Target, the putative Se/S carrier protein-like domain-containing protein from Eubacteriales (possibly a single domain of it): MKNYYILFANYTEGLLLHDLLKANGHKARISPTPRTIQGSVPCGMSLLVKEEDIEGVKACIEENKAVYHDIVETECLIKSDRNKFC

Starting binder, a 121-residue nanobody: QVQLVESGGGLVQAGGSLRLSCAASGYTDSINEMGWFRQAPGKEREGVAAMVLFIGYPLYADSVKGRFTISRDKGKNTVYLQMDSLKPEDTATYYCAALLDFNYDFEYDQWGQGTQVTVSS

In silico complex, binder last:
Amino acid sequence: MKNYYILFANYTEGLLLHDLLKANGHKARISPTPRTIQGSVPCGMSLLVKEEDIEGVKACIEENKAVYHDIVETECLIKSDRNKFC
Amino acid sequence: QVQLVESGGGLVQAGGSLRLSCAASGYTDSINEMGWFRQAPGKEREGVAAMVLFIGYPLYADSVKGRFTISRDKGKNTVYLQMDSLKPEDTATYYCAALLDFNYDFEYDQWGQGTQVTVSS
């Protein structure tokens, strides 16, 4: 199962997109950005989106010209030892 | 495992105020959000307010905006719900709940036992 992290330059962009997605019935969770994918992005806030929801989210972003930095695909949710990297 | 303990419920007249508290214990480092849900008899449980802990960001249901305020203690996993201008329709069992950072389904899966809030007319 794949998960998607939407990355942002700042918290304002992240919160605006979160509110937009919620208003349009799309599921996205405010999540700390995993260190392994944050790279040089200055903001440690991301939106976590499940595979089944990502196409609707992308469509909503495009239709509304919402601002974000990047969308990163991961093979699984990064969790404790019991849920190692798939 | 996370344990959630609510307090502060009671009986109050319309227009009055109550403050609910929820203290989390156990493996609290894994908590992403803490919040409040309520359920009145014959109704579905509904979200009231939540706090995204790592950024201190509050979320509110439209029905309580401007009347309820969620807050937290600094350095502790305790959240509060200040309920002002209470109405009889706010009468419900209020549950503290937590969303863990590894919860794949994005569902609150840690629940308190609930505290009764009754608002008399």
């Amino acid at each position: 199962m794949k998960n998607y992290y939407i990355l942002f330059a700042n918290y304002t962009e992240g919160l605006l997109l979160h509110d937009l997605l919620k208003a349009n019935g799309h599921k996205a969770r405010i999540s700390p950005t995993p260190r392994t994918i944050q790279g040089s992005v200055p903001c440690g806030m991301s939106l976590l989106v499940k595979e089944e929801d990502i196409e609707g989210v992308k469509a909503c972003i495009e239709e509304n010209k919402a601002v974000y930095h990047d969308i990163v695909e991961t093979e699984c949710l990064i969790k404790s030892d019991r849920n190692k990297f798939c | 495992q996370v344990q959630l303990v609510e307090s502060g419920g009671g009986l109050v007249q319309a227009g009055g105020s109550l403050r609910l508290s929820c203290a989390a214990s156990g493996y609290t480092d894994s908590i992403n959000e803490m919040g409040w849900f309520r359920q009145a008899p014959g109704k579905e449980r509904e979200g009231v307010a939540a706090m995204v802990l790592f950024i201190g960001y509050p979320l509110y249901a439209d029905s309580v905006k401007g009347r309820f305020t969620i807050s937290r203690d600094k350095g502790k996993n305790t959240v509060y719900l200040q309920m002002d201008s209470l109405k009889p329709e706010d009468t419900a069992t209020y549950y503290c709940a937590a969303l863990l950072d590894f919860n794949y389904d994005f569902e609150y899966d840690q629940w308190g036992q609930g505290t009764q809030v009754t608002v008399s007319s």

The site on the target took in strand residues including Arg29 to Pro32, Met45 and Leu48 to Lys50, helix residues including Tyr11, Leu15 and Asp53, and nearby loops. The binder faced it mainly with CDR2 and CDR3. Numbering is sequential along each chain and follows no antibody scheme.

All structures and binding effects described here were computed, not measured. Each candidate was built from and compared with the baseline, the best design up to that point.

## Candidate 1: position 104

The first candidate had phenylalanine in place of Tyr104, a CDR3 residue resting against target Met1. The change was predicted to be tolerated, with little difference either way, and was not kept. The new ring lay against target Asn3 and Leu48, and the hydroxyl appeared dispensable.

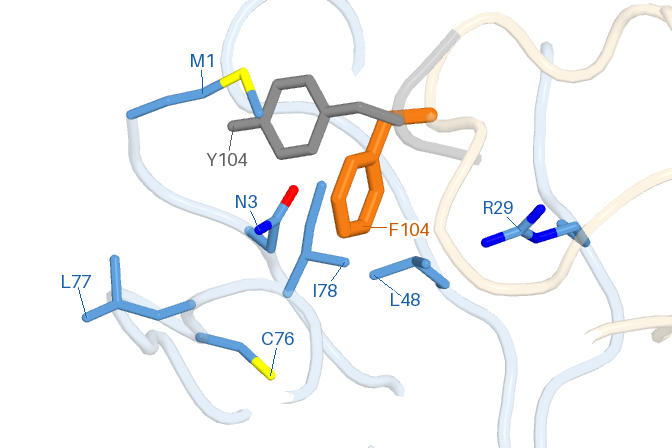
Phenylalanine in place of Tyr104 near target Met1, Asn3 and Leu48, with the old side chain gray, the new one orange and target residues blue. Throughout, dashed lines are the polar contacts of just the one model drawn; a bond that most other predictions lack is treated as absent in the text.

## Candidate 2: positions 54 and 57

CDR2 received valine in place of Phe54 and isoleucine in place of Tyr57. Phe54 had covered target Ile30, Ser31, Pro32 and Met45, while Tyr57 had touched target Leu15 and Ile30. Predicted affinity was far lower, and the baseline stood. No reliable pose emerged. Smaller, branched side chains probably could not cover the same surface as the rings, though the two effects were not separated.

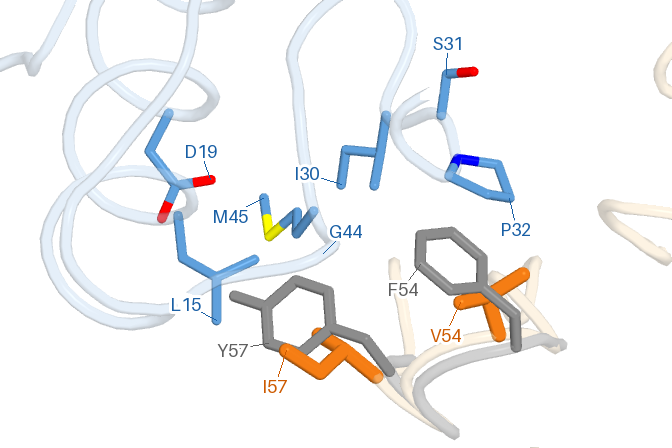
Valine in place of Phe54 and isoleucine in place of Tyr57, overlaid on the baseline pose beside target Leu15, Ile30, Pro32 and Met45.

## Candidate 3: position 57

Valine in place of Tyr57 altered only the residue lying on target Leu15 and Ile30. The calculation disfavored it, and tyrosine stayed. The complex could not be modelled with confidence, but a short, branched side chain may be a poor substitute for a flat ring here.

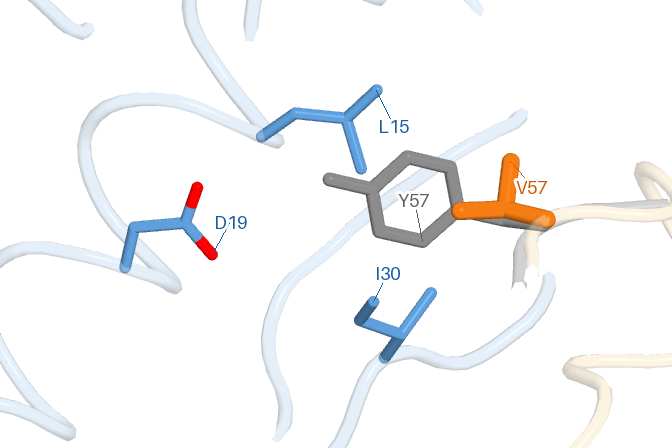
Valine in place of Tyr57, overlaid on the baseline pose beside target Leu15, Asp19 and Ile30.

## Candidate 4: position 57

Next came asparagine in place of Tyr57, at the same contact with target Leu15 and Ile30. This was predicted to be damaging and was dropped. The pose was again uncertain. A small amide presumably offered these nonpolar residues too little surface.

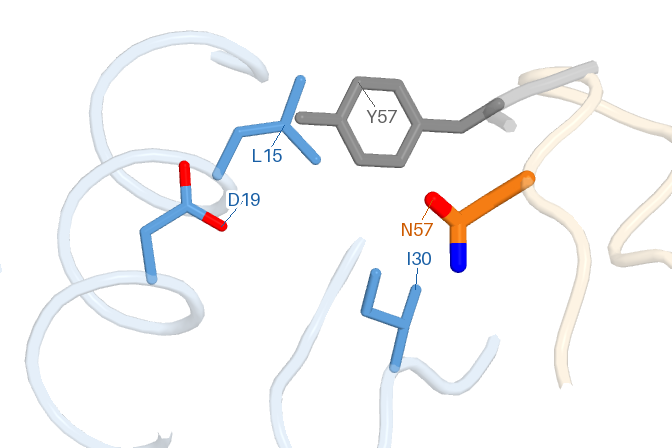
Asparagine in place of Tyr57, with target Leu15, Asp19 and Ile30.

## Candidate 5: position 101

This candidate carried leucine in place of Asp101, a CDR3 residue with no consistent target contact. Predicted affinity was higher, and it became the baseline. Leu101 settled against target Pro32, while binder Ile55 reached target Ile30 and binder Tyr104 reached target Cys86. Proline's nonpolar ring likely suited a hydrocarbon neighbor better than a carboxylate.

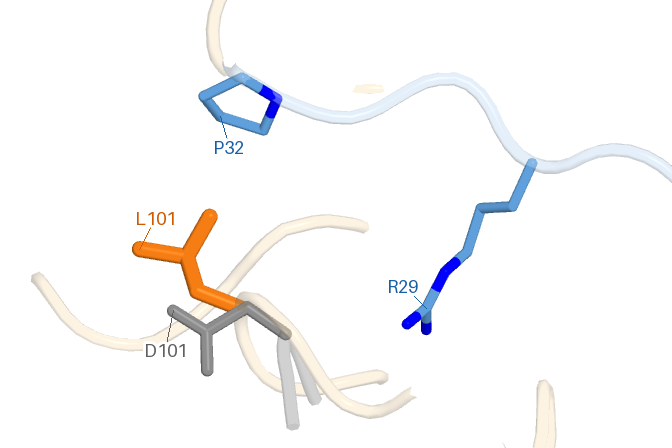
Leucine in place of Asp101, with target Arg29 and Pro32.

## Candidate 6: position 106

Tyrosine in place of Phe106 added a hydroxyl to a CDR3 ring that touched target Ala28, Arg29 and Leu48. The calculation favored the change, and it was carried forward.

Tyr106 lay against target Lys27, Ala28, Arg29, Lys50 and Asp53, hydrogen bonding to Asp53 and the Lys50 backbone. Binder Asp105 gained a backbone hydrogen bond to target Arg29 and recovered a salt bridge to target Lys50, although binder Ile55 left target Ile30. The hydroxyl probably anchored the ring by finding polar partners at its tip.

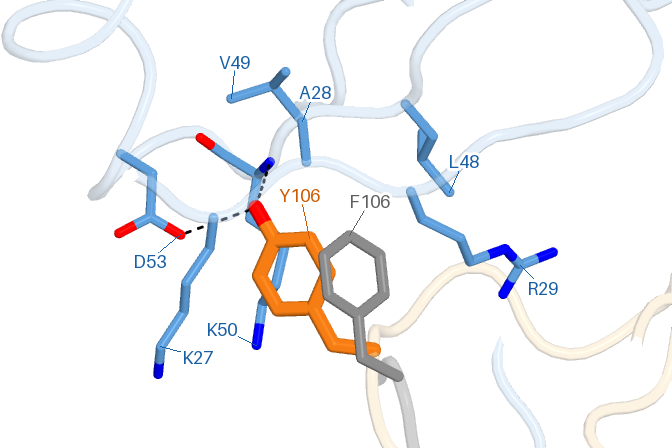
Tyrosine in place of Phe106, with target Lys27, Ala28, Arg29, Lys50 and Asp53.

## Candidate 7: position 99

Here the change was phenylalanine in place of Leu99, which leaned on target Arg29 from CDR3. Predicted affinity fell, so leucine remained.

Phe99 still touched target Arg29, but the contacts around that arginine shifted. It gained a salt bridge with binder Glu33 and a hydrogen bond to the binder's Tyr106 backbone, and lost its bond to the binder's Asp105 backbone. Tyr106 also stopped packing against target Ala28 and Arg29. The bulkier ring may have disturbed a better arrangement.

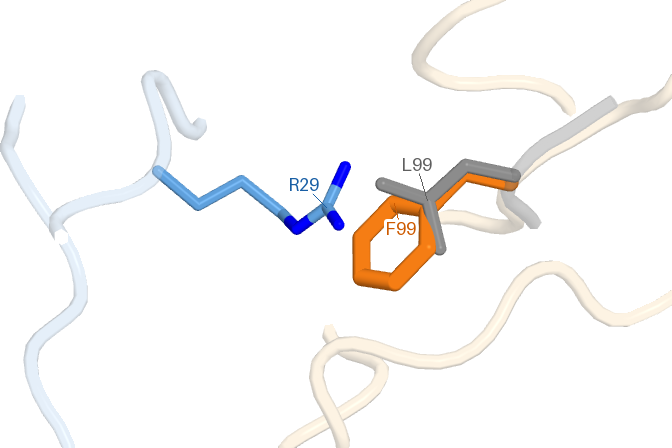
Phenylalanine in place of Leu99, with target Arg29.

## Candidate 8: position 57

Histidine went in place of Tyr57, which in this baseline touched target Leu15 and Ile30 and hydrogen bonded to target Asp19. The change was predicted to be advantageous and entered the baseline.

His57 kept only the Leu15 contact. Elsewhere, binder Leu59 met target His18, and binder Tyr104 hydrogen bonded to the target's Cys86 backbone. The histidine's own contacts did not explain the gain, though a smaller flat ring may have let the binder sit better.

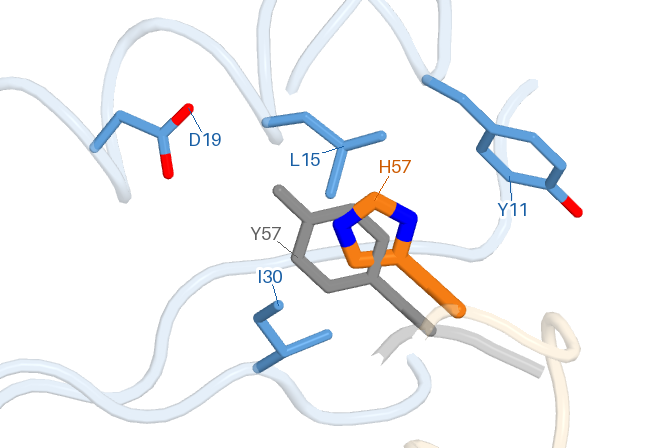
Histidine in place of Tyr57, with target Tyr11, Leu15, Asp19 and Ile30.

## Candidate 9: position 55

Aspartate in place of Ile55 put a charge where CDR2 rested on target Tyr11. The calculation strongly disfavored it, leaving the baseline unchanged. No dependable pose was found. Burying a carboxylate against an aromatic ring would likely cost hydration while giving up nonpolar contact.

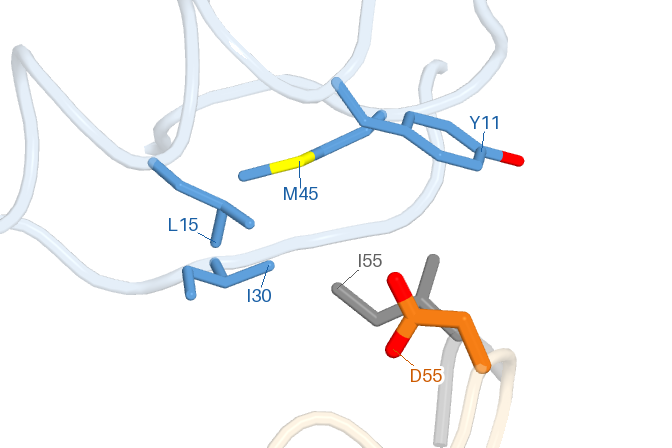
Aspartate in place of Ile55, overlaid on the baseline pose beside target Tyr11, Leu15, Ile30 and Met45.

## Candidate 10: position 54

With tyrosine in place of Phe54, the ring covering target Ile30, Ser31, Pro32 and Met45 acquired a hydroxyl. Predicted affinity was lower, and phenylalanine was retained.

Tyr54 hydrogen bonded to the target's Ser31 backbone and still touched Ser31 and Pro32, but no longer Ile30 or Met45. Binder Tyr104 lost its bond to target Cys86. The new hydrogen bond apparently did not repay the lost nonpolar packing.

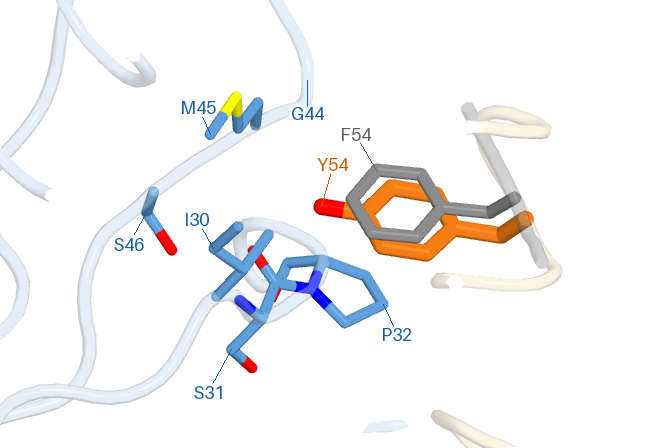
Tyrosine in place of Phe54, with target Ile30, Ser31, Pro32 and Met45.

## Candidate 11: position 105

The next change was asparagine in place of Asp105, which formed a salt bridge with target Lys50 and a backbone hydrogen bond to target Arg29. It was predicted to be tolerated, without a clear gain, so aspartate stayed. Asn105 preserved the backbone bond and hydrogen bonded to Lys50, suggesting that a neutral polar partner was enough.

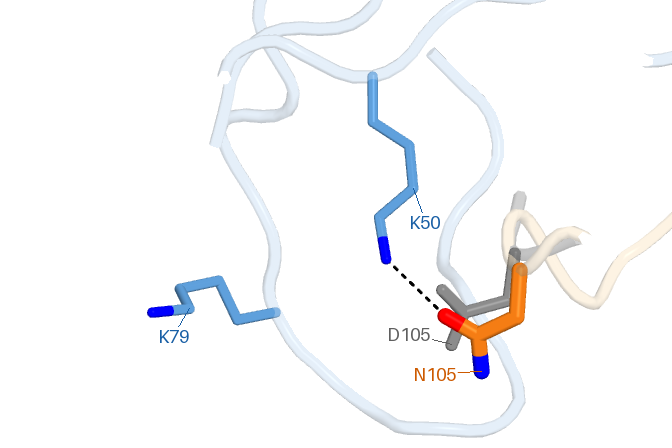
Asparagine in place of Asp105, with target Lys50 and Lys79.

## Candidate 12: position 106

This candidate had aspartate in place of Tyr106, whose contacts spanned target Lys27 to Arg29 and included hydrogen bonds to target Lys50 and Asp53. The change was predicted to be severely damaging and was discarded.

Asp106 made only a salt bridge to target Arg29, which lost its hydrogen bonds to the backbones of binder Leu100 and Asp105. Binder Tyr104 picked up target Asn3. The charge pair probably could not replace the ring's contacts, and may have drawn the arginine away from the CDR3 backbone.

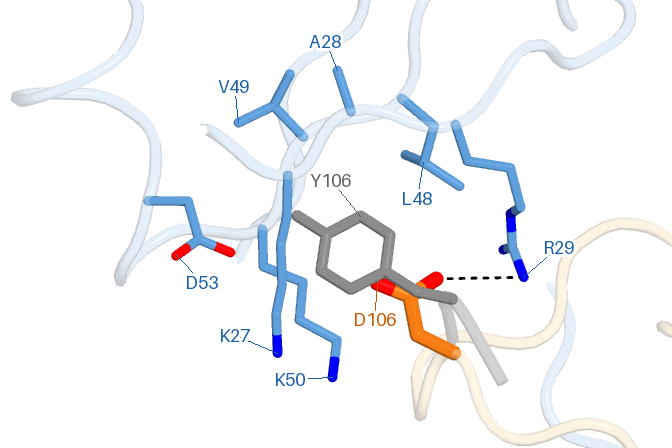
Aspartate in place of Tyr106, with target Lys27, Arg29, Lys50 and Asp53.

## Candidate 13: positions 99 and 103

CDR3 received glutamine in place of Leu99 and serine in place of Asn103. Leu99 had lain against target Arg29, and Asn103 had hydrogen bonded to it through the binder backbone. The pair was favored by the calculation and formed the new baseline.

Gln99 still packed against target Arg29, and Ser103 hydrogen bonded to it through its side chain. Modest, neutral polar side chains may suit the arginine's surroundings, but neither change could be credited alone.

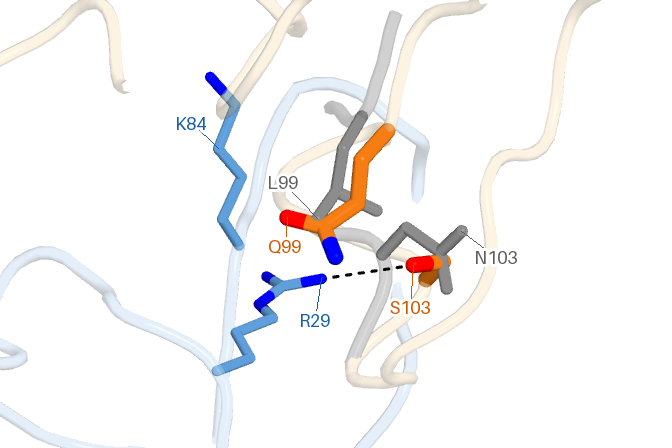
Glutamine in place of Leu99 and serine in place of Asn103, with target Arg29 and Lys84.

## Candidate 14: position 104

Leucine was tried in place of Tyr104, which by then touched target Leu48, Lys84, Phe85 and Cys86. Predicted affinity was about the same, and tyrosine stayed. Leu104 contacted only Leu48, suggesting that the ring's contacts with the target's C-terminal tail added little.

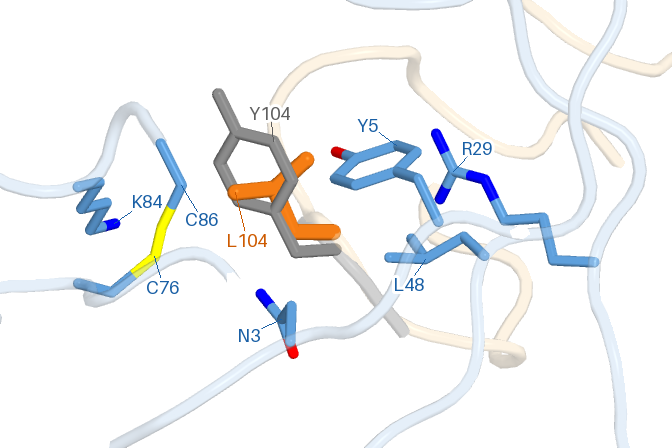
Leucine in place of Tyr104, with target Leu48, Lys84 and Cys86.

## Candidate 15: position 57

Isoleucine in place of His57 altered the binder's contact with target Leu15. Predicted affinity dropped sharply, and histidine was kept. Ile57 touched target Tyr11 as well as Leu15, but binder Leu59 lost target His18. Together with the valine and asparagine results, this suggested that a flat ring mattered more here than hydrophobicity.

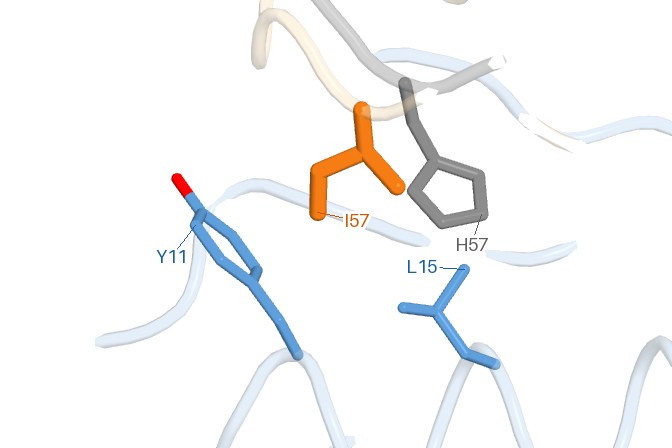
Isoleucine in place of His57, with target Tyr11 and Leu15.

## Candidate 16: positions 32 and 101

This candidate combined glutamine in place of Asn32, in CDR1, with tryptophan in place of Leu101. Asn32 had hydrogen bonded to the target's Ile30 backbone. Leu101 had touched target Pro32 and made a backbone hydrogen bond to target Arg29. The calculation heavily disfavored the pair, and neither change was kept. No trustworthy pose resulted. Either larger side chain might have crowded the target strand, and their effects could not be separated.

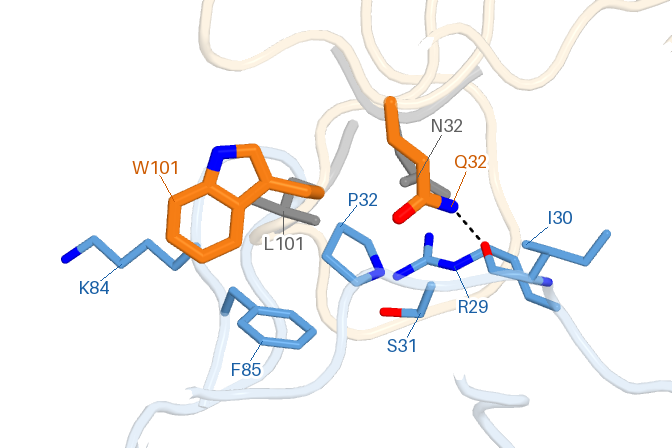
Glutamine in place of Asn32 and tryptophan in place of Leu101, with target Arg29, Ile30, Ser31 and Pro32.

## The resulting design

The best design overall was candidate 13: QVQLVESGGGLVQAGGSLRLSCAASGYTDSINEMGWFRQAPGKEREGVAAMVLFIGHPLYADSVKGRFTISRDKGKNTVYLQMDSLKPEDTATYYCAAQLLFSYDYEYDQWGQGTQVTVSS

It differed from the start by His57, Gln99, Leu101, Ser103 and Tyr106. Its predicted affinity was far higher, and its interface was modelled with confidence.

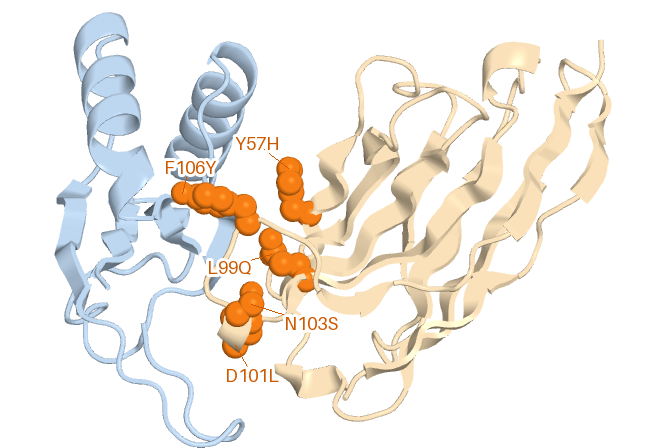
The final complex, with the target pale blue, the binder pale orange and side chains that differ from the start as orange spheres.

## What the predictions favored

In CDR2, the predictions favored phenylalanine at 54 over target Ile30, Pro32 and Met45, nonpolar isoleucine at 55 against target Tyr11, and a flat ring at 57, preferably histidine, against target Leu15.

In CDR3, they favored leucine at 101 on target Pro32 and tyrosine at 106, hydrogen bonded to target Asp53 and the Lys50 backbone. Target Arg29 was central, held by the binder backbone at 100, 101 and 105 and flanked by the jointly favored Gln99 and Ser103. Position 104 accepted tyrosine, phenylalanine or leucine, and 105 accepted aspartate or asparagine.

The predictions argued against aspartate at 55 or 106, tyrosine at 54, valine, isoleucine or asparagine at 57, phenylalanine at 99, and glutamine at 32 combined with tryptophan at 101. New hydrogen bonds and salt bridges were not favored when they came at the expense of established ring packing.